A nanobody against a TetR family regulator from Paraburkholderia

The surface covered by this nanobody lies in the C-terminal part of a TetR family transcriptional regulator from Paraburkholderia. It comprises one face of a helix, the loop that follows, and a neighbouring stretch near the end of the chain. All structures and outcomes here are computed, and none has been tested by experiment.

Target: MRRTKEASWETRNQILDAAEHVFLERGVAATTLAQVASSAHVSRGAIYWHFENKSDLFSSMVERIMLPTESFVASIERVCESDPLGRMRAVLIASLRDAACNPRTWRVLNVIFTKCELTDDSGAMLLRCRTAAVELRARLKVALHEAMLKGQLPSALDVEYASTLLQALWAGVLRESLLDSSVIELDRDAERIVETWLDVLRHSHACLTAWHALRQDVAAHLSHA

Starting nanobody: QVQLVESGGGLVQAGGSLRLSCTASGRTSSINLMAWFRQAPGKERDRVSAILPTLPLTWYHDSVKGRFTISRDNAKNTVYLQMNSLKPEDTAVYYCAAVDGRKGYPGNEFDYWGQGTQVTVSS

A model of the two together, with the target as the first chain:
């Protein structure tokens, strides 16, 4: 249980801001709490008062960009009950624009995508990211099911495949933008990108639950395809 | 092959209630979505409510939300539509429909349809 004197909110946030920069510069595995404390201009005792260890610090950094997203999603779900596809569209667009326009979101995603080494130590820290990914995909599945029930998406949509595909496309677009922002201009093109993804779900036979049966029928008719 | 049989329609006064049943028979294991539709004379067929087989997710048309409840008894392969506070504009033939996860195509939303049951709400 972390009961902090949140009158020291500024100190906690200064430590998290420093952690974002130090993780980005040195990588997660090479970063020490002492380095973060030095960068934040706080004592080592002060950092341990707020965070148990590096894993706790890393998880708190991730939560700081995830909690506002979760609150926004919940508020949209309550207000736009009659348009599940539109809600999903709005959330996806907002997530891309936040990554483009919010330096904290950009830094944290950059750390997650490019600065976490697959070591024994990093496995525990990546658990928070995996948990977040599972939770986000679960919310996508609910939204996809609601859209299918309303008739906004094909009634035979393969929701497991579609939710996995959307999450992969989202991560891929973000990763490419982090590598070279001139290749993908997220803040300008977020709406076009998301609309492209939704058109795939609306129209692609490959996203339907009958895909394997359909593929076998086509292969049988073509002999060699 | 799946067959859907509706029952429970009839004549009822405004403000009354009816419960429709739709029983599926045949190879029902691949059904992944069921819905109720209605068609009033001279009008297009409209989706009224829908339900998934395993998740607690349902959908209702705005005109019936709060008055109608869709539910499912998987042991009986039956979907119900509890219709409360009925209004004359609810008068229609009600159809049960189902999606076969093995057959779905873009543009074809439902693979199986029942014969329909008449609901008449008098004022």
């Amino acid at each position: 249980m972390r009961r902090t004197k949140e009158a020291s909110w500024e100190t906690r946030n200064q430590i998290l801001d420093a952690a974002e920069h130090v993780f980005l510069e040195r990588g997660v595995a090479a970063t020490t709490l002492a380095q973060v404390a030095s960068s934040a201009h706080v004592s080592r005792g002060a950092i341990y008062w707020h965070f148990e260890n590096k894993s706790d610090l890393f998880s708190s950094m991730v939560e700081r960009i995830m909690l506002p997203t979760e609150s926004f999603v919940a508020s949209i779900e309550r207000v736009c009950e009659s348009d599940p596809l539109g809600r999903m569209r709005a959330v996806l667009i907002a997530s891309l624009r936040d990554a483009a326009c919010n330096p904290r979101t950009w830094r944290v995603l950059n750390v997650i995508f490019t600065k976490c080494e697959l070591t024994d130590d990093s496995g525990a820290m990546l658990l928070r990211c995996r948990t977040a990914a599972v939770e986000l995909r679960a919310r996508l599945k609910v939204a996809l099911h609601e859209a299918m029930l309303k008739g906004q998406l094909p009634s035979a949509l393969d929701v497991e495949y579609a939710s996995t595909l959307l999450q992969a496309l989202w991560a891929g677009v973000l990763r490419e933008s982090l590598l070279d922002s001139s290749v993908i201009e997220l803040d300008r093109d977020a709406e076009r990108i998301v609309e492209t993804w939704l058109d795939v779900l609306r129209h692609s036979h490959a996203c339907l639950t009958a895909w394997h049966a359909l593929r076998q029928d086509v292969a049988a008719h073509l002999s060699h395809a | 092959q799946v067959q859907l049989v509706e029952s429970g329609g009839g004549l009822v006064q405004a403000g009354g209630s009816l419960r429709l049943s739709c029983t599926a028979s045949g190879r029902t294991s691949s059904i992944n979505l069921m819905a109720w539709f209605r068609q009033a004379p001279g009008k297009e067929r409209d989706r009224v409510s829908a339900i998934l087989p395993t998740l607690p997710l349902t959908w209702y048309h705005d005109s019936v939300k709060g008055r109608f409840t869709i539910s499912r008894d998987n042991a009986k392969n039956t979907v119900y539509l509890q219709m409360n506070s009925l209004k004359p504009e609810d008068t229609a033939v009600y159809y049960c429909a189902a999606v076969d996860g093995r057959k779905g195509y873009p543009g074809n939303e439902f693979d199986y349809w029942g014969q329909g049951t008449q609901v008449t709400v008098s004022s």

Numbering runs sequentially along each chain, without an antibody scheme. At the outset, the nanobody's CDR2, helped by L33 of CDR1 and framework R47, covers target helix residues H145, M148, L149 and K150. CDR3 reaches target S155, A156, H205 and L208 to A210. Each step mutates the working design, the best nanobody so far.

Step 1. By the model's reckoning, the N32H+F110Y variant is a weaker binder than the starting design. N32 in CDR1 grazes target S155 and T209, and F110 in CDR3 grazes S155. The variant cannot be placed reliably, so its contacts offer no explanation and neither mutation can be singled out. Both are discarded.

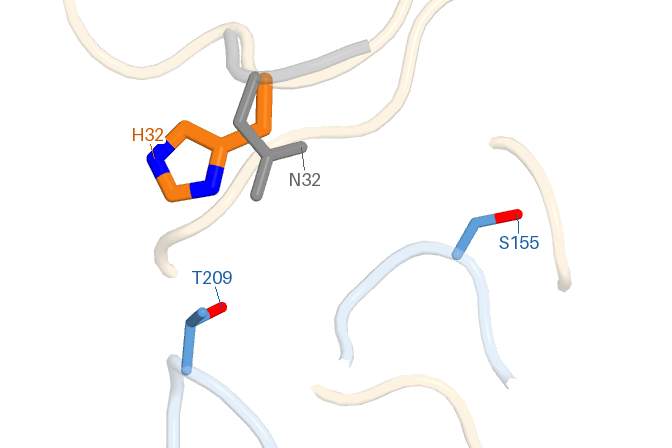
N32H near target S155 and T209, with the variant overlaid on the earlier pose, the old side chain gray, the new one orange and target residues blue. Here and below, any dashes link polar atoms that lie close in one sampled model; the description keeps to bonds found in a majority of the models.

Step 2. L57M, applied to CDR2, yields a binder predicted to be tighter. Leucine rests against target H145 alone, whereas methionine also reaches E146 and L149. Its longer, unbranched side chain probably follows the helix surface more closely. M57 enters the working design.

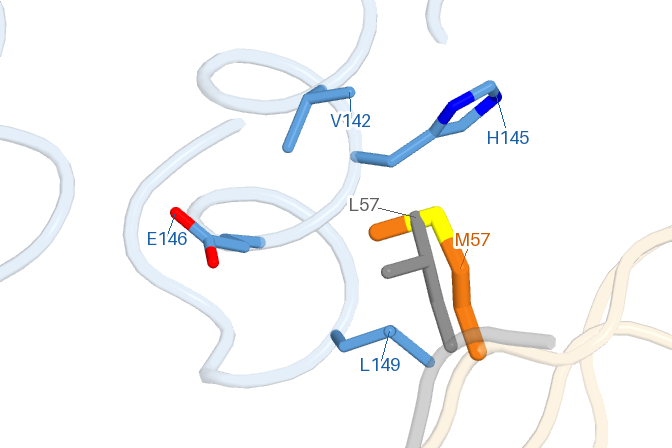
L57M beside target V142, H145, E146 and L149.

Step 3. Predicted binding with T58S improves. Either side chain only brushes target L149, while P106, far off in CDR3, recovers a contact with target L208 seen at the outset. Removing a methyl group may let the nanobody settle differently, but the local contacts do not explain the gain. S58 is kept.

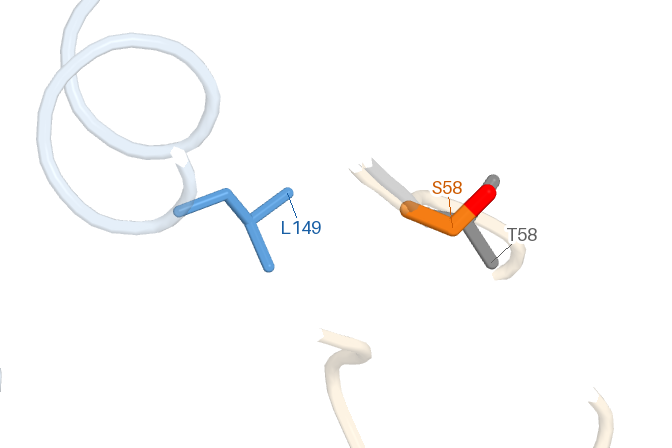
T58S near target L149.

Step 4. Here I51V+P106Y is examined, and computed binding is diminished by it. Position 51 stays marginal to target L149. P106 lies against target H205 and L208; tyrosine gives up L208, spreads along R202 to H205, and hydrogen-bonds to H205 and the backbone of H203 and S204. The added bonds may not repay the loss of a compact, rigid proline, although I51V could also be responsible. Neither is retained.

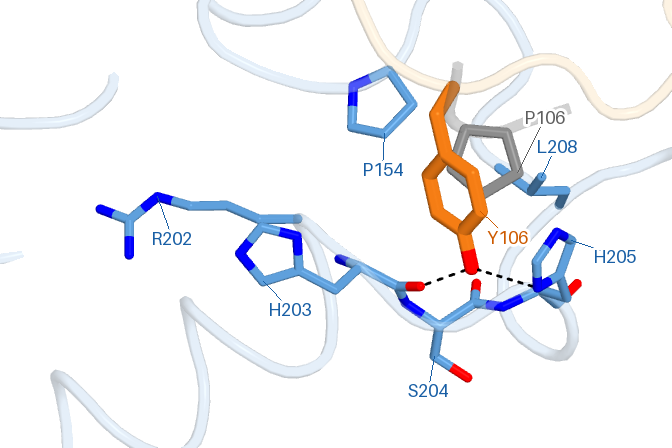
P106Y among target P154, R202 to H205, and L208.

Step 5. The M57L variant is, in the model, a weaker binder than the working design. Methionine, now lying across target V142, H145 and L149, gives way to a leucine confined to H145. This reversal supports the inference that reach along the helix matters, and M57 stays.

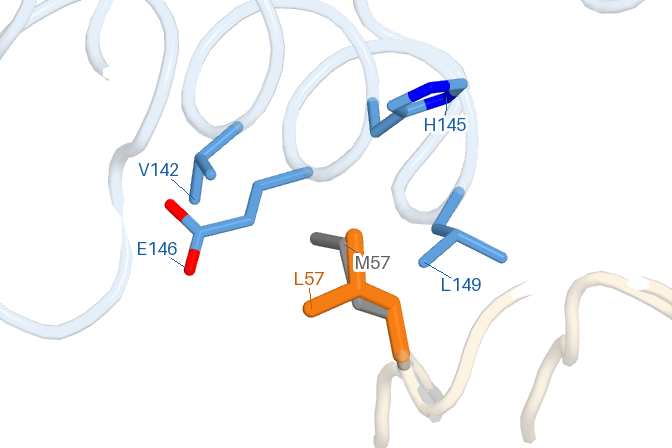
M57L beside target V142, H145, E146 and L149.

Step 6. L52S yields a far looser predicted binder. L52 in CDR2 sits against target H145 and L149, and with serine no dependable pose emerges. A small polar residue presumably leaves the histidine ring and the leucine uncovered, removing a nonpolar anchor. L52 remains.

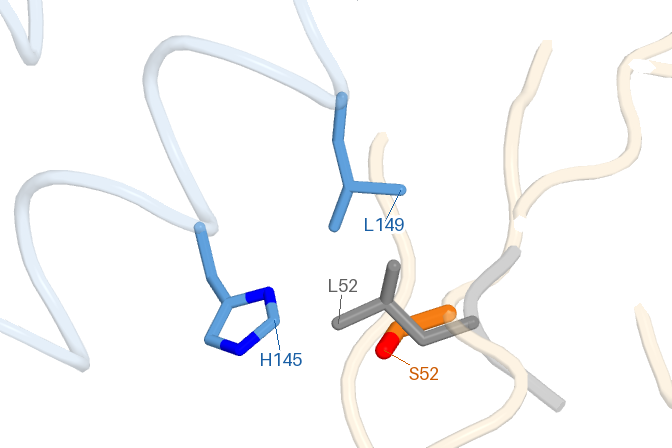
L52S facing target H145 and L149.

Step 7. Modelled binding with R102K holds about level. The CDR3 arginine skims target A210 and A213, and lysine skims only A210. Exchanging positive side chains at the rim apparently matters little, and the working design keeps R102.

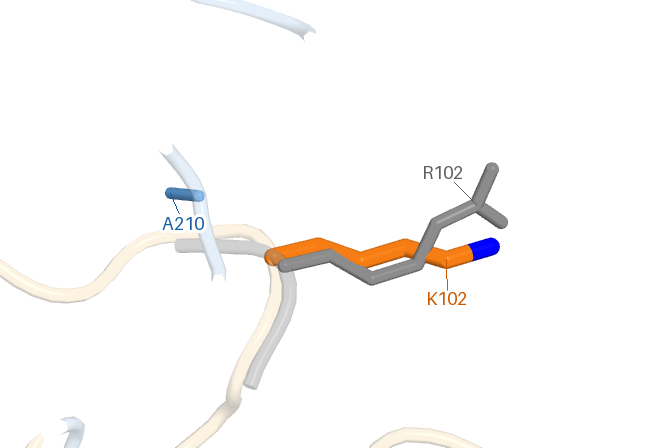
R102K near target A210.

Step 8. N32D+G104A is examined next, and expected binding is greatly diminished. Before mutation, N32 lightly touches target S155, A156 and T209, and G104 in CDR3 lightly touches A156, L208 and A210. Afterwards the pose is uncertain. Aspartate adds a charge and cannot donate hydrogen bonds as asparagine does, which might matter here, but its effect cannot be separated from that of alanine. Both are dropped.

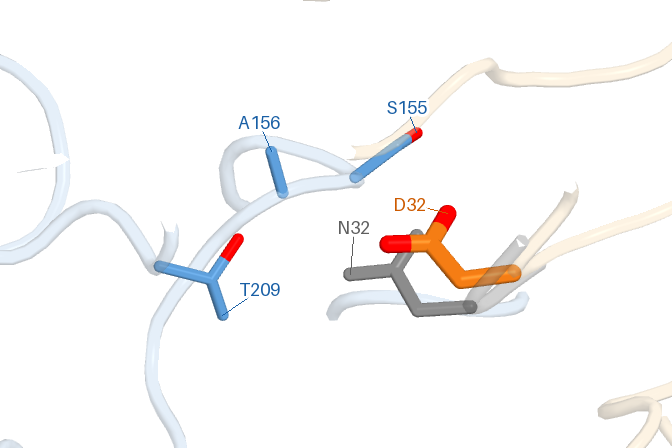
N32D near target S155, A156 and T209.

Step 9. As the model has it, the L33M+N108T variant is a stronger binder than the working design. L33 by now covers only target L149, and methionine adds M148. N108 makes no lasting contact, whereas threonine lies against target G151 and hydrogen-bonds through its backbone to S155. Nearby, G107 gains a backbone-to-backbone bond with S155 and P106 meets target P154, though V99 loses target A156. Fuller helix coverage and a better-seated CDR3 may both contribute, and the mutations are carried forward together.

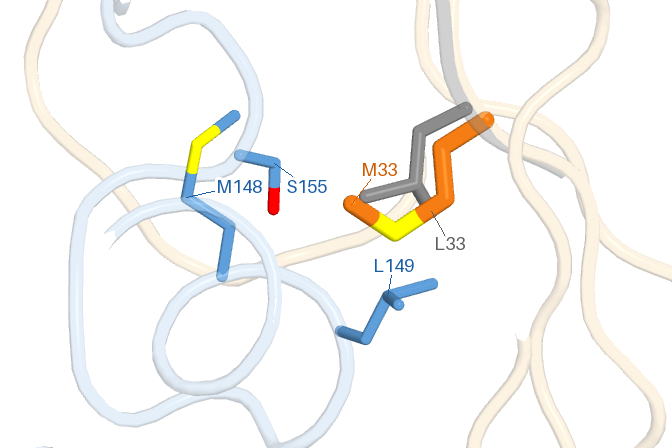
L33M beside target M148, L149 and S155.

Step 10. I51T+G104F, applied to the new working design, yields a much looser binder in the prediction. Position 51 again hardly meets target L149. G104 has been making a backbone hydrogen bond to target H205; phenylalanine loses it and presses against H205, L208, A210 and L214. The ring may be too bulky, or polar threonine may unsettle the base of CDR2. The pair is set aside.

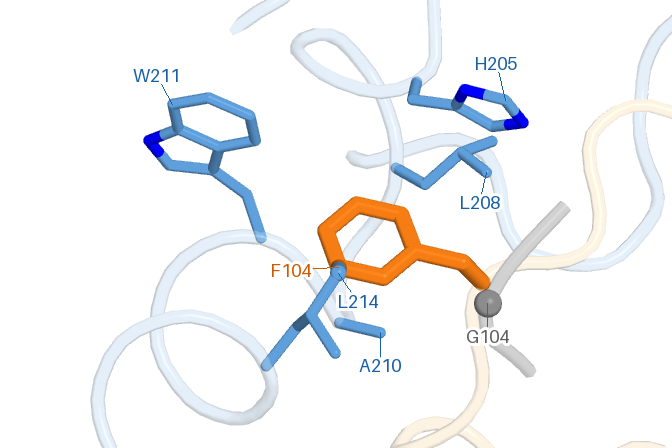
G104F among target H205, L208, A210, W211 and L214.

Step 11. Computed binding with G101V is little changed. The CDR3 glycine's backbone hydrogen bond to target T209 is replaced by valine packing against the same residue, and M57 picks up target E146 and L149. The gains seem to balance the loss, and G101 stays.

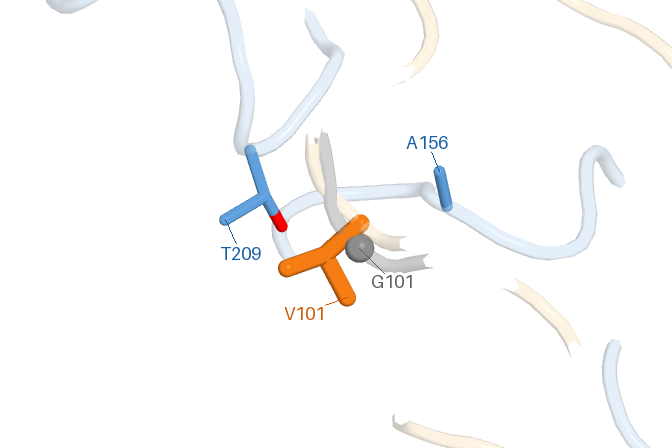
G101V near target A156 and T209.

Step 12. Here G104N is examined, and predicted binding is essentially unaffected. Asparagine forfeits the bond to target H205 and only skirts H205, L208 and A210. Target S155 loses its bond from T108 but gains bonds from K103 and the G107 backbone, perhaps in compensation. Glycine is thus not indispensable, so its loss alone is unlikely to explain steps 8 and 10. The working design is unchanged.

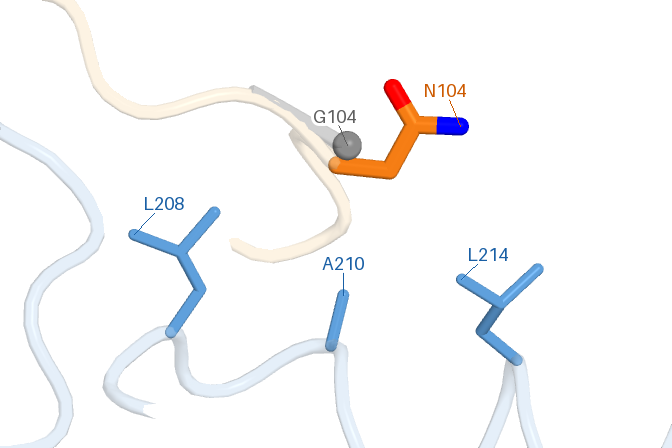
G104N near target L208, A210 and L214.

Step 13. By the model's reckoning, L52E+S58N makes a far weaker binder. L52 covers target H145 and L149, with S58 at the fringe of L149, and the variant finds no trustworthy pose. Burying a carboxylate against leucine is generally costly, and step 6 makes L52E the likelier cause, though S58N is not tested alone. Neither is adopted.

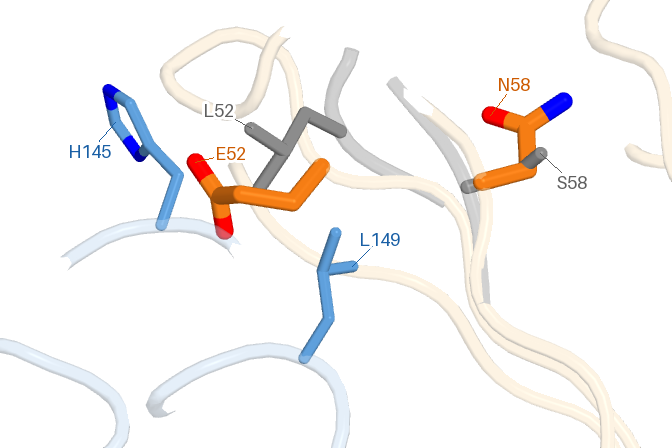
L52E+S58N near target H145 and L149, with the variant overlaid on the earlier pose.

Step 14. P106S yields a looser modelled binder. Proline nestles among target P154, H203, H205 and L208, while serine keeps no stable contact. The G107 and T108 backbone bonds to target S155 also vanish, although M33 gains S155 and M57 gains target L149. Proline probably both fills this site and holds CDR3 in shape, so it is retained.

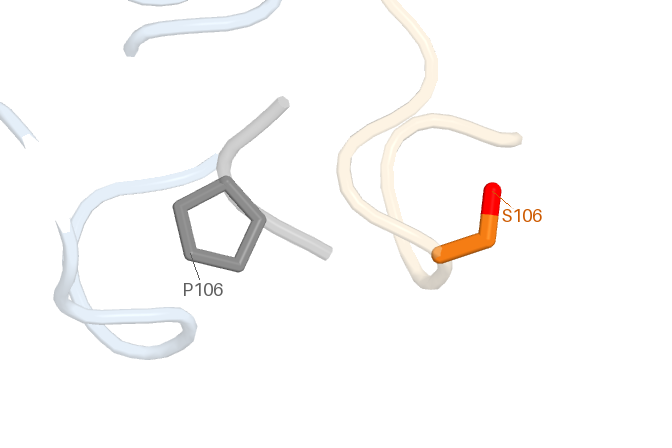
P106S, with the old binder overlaid on the new pose and no target residue close enough to draw.

Step 15. Predicted binding with S58W stays about the same. Tryptophan, like serine, merely brushes target L149, suggesting that the side chain points away from the interface. Small size alone therefore does not explain step 3. S58 remains.

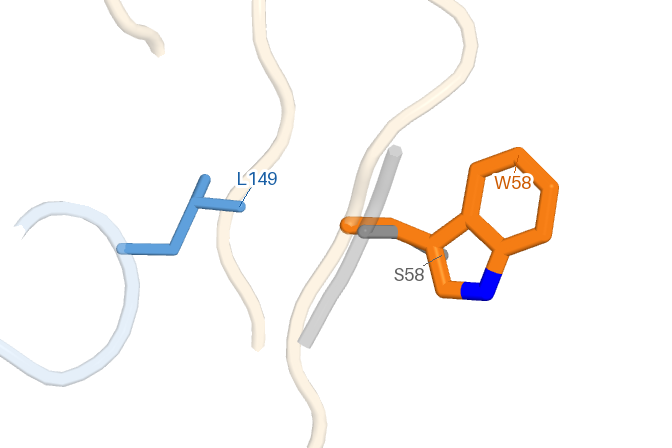
S58W near target L149.

The best design overall is the one reached in step 9, carrying L33M+L57M+T58S+N108T. It is predicted to bind far better than the starting nanobody, with moderate confidence in the modelled interface.

Final nanobody: QVQLVESGGGLVQAGGSLRLSCTASGRTSSINMMAWFRQAPGKERDRVSAILPTLPMSWYHDSVKGRFTISRDNAKNTVYLQMNSLKPEDTAVYYCAAVDGRKGYPGTEFDYWGQGTQVTVSS

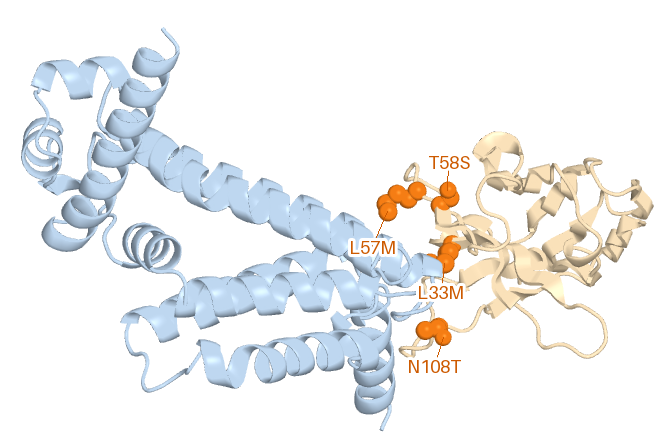
The final complex, with the target pale blue, the nanobody pale orange and side chains that differ from the start as orange spheres.

On this target, the predictions favor a nonpolar cover over the helix around H145 and L149. Nanobody L52 appears central, flanked by A50, L55 and W59, while R47 bonds to the backbone of target L149. Methionine is preferred to leucine at nanobody position 57, where it can reach target V142. Methionine at 33, covering target M148, is favored in combination with threonine at 108.

In CDR3, the predictions favor a compact, rigid proline at 106 between target P154, H205 and L208, with the backbone of nanobody residues 107 and 108 bonded to target S155. Nanobody positions 58, 101, 102 and 104 each accept a substitution with little change. The clearest things to avoid are polar or charged residues at 52 and the loss of P106. Changes at 32 and 51, and alanine or phenylalanine at 104, are suspect only as members of unfavorable pairs. Extra contacts alone are no assurance of better predicted binding.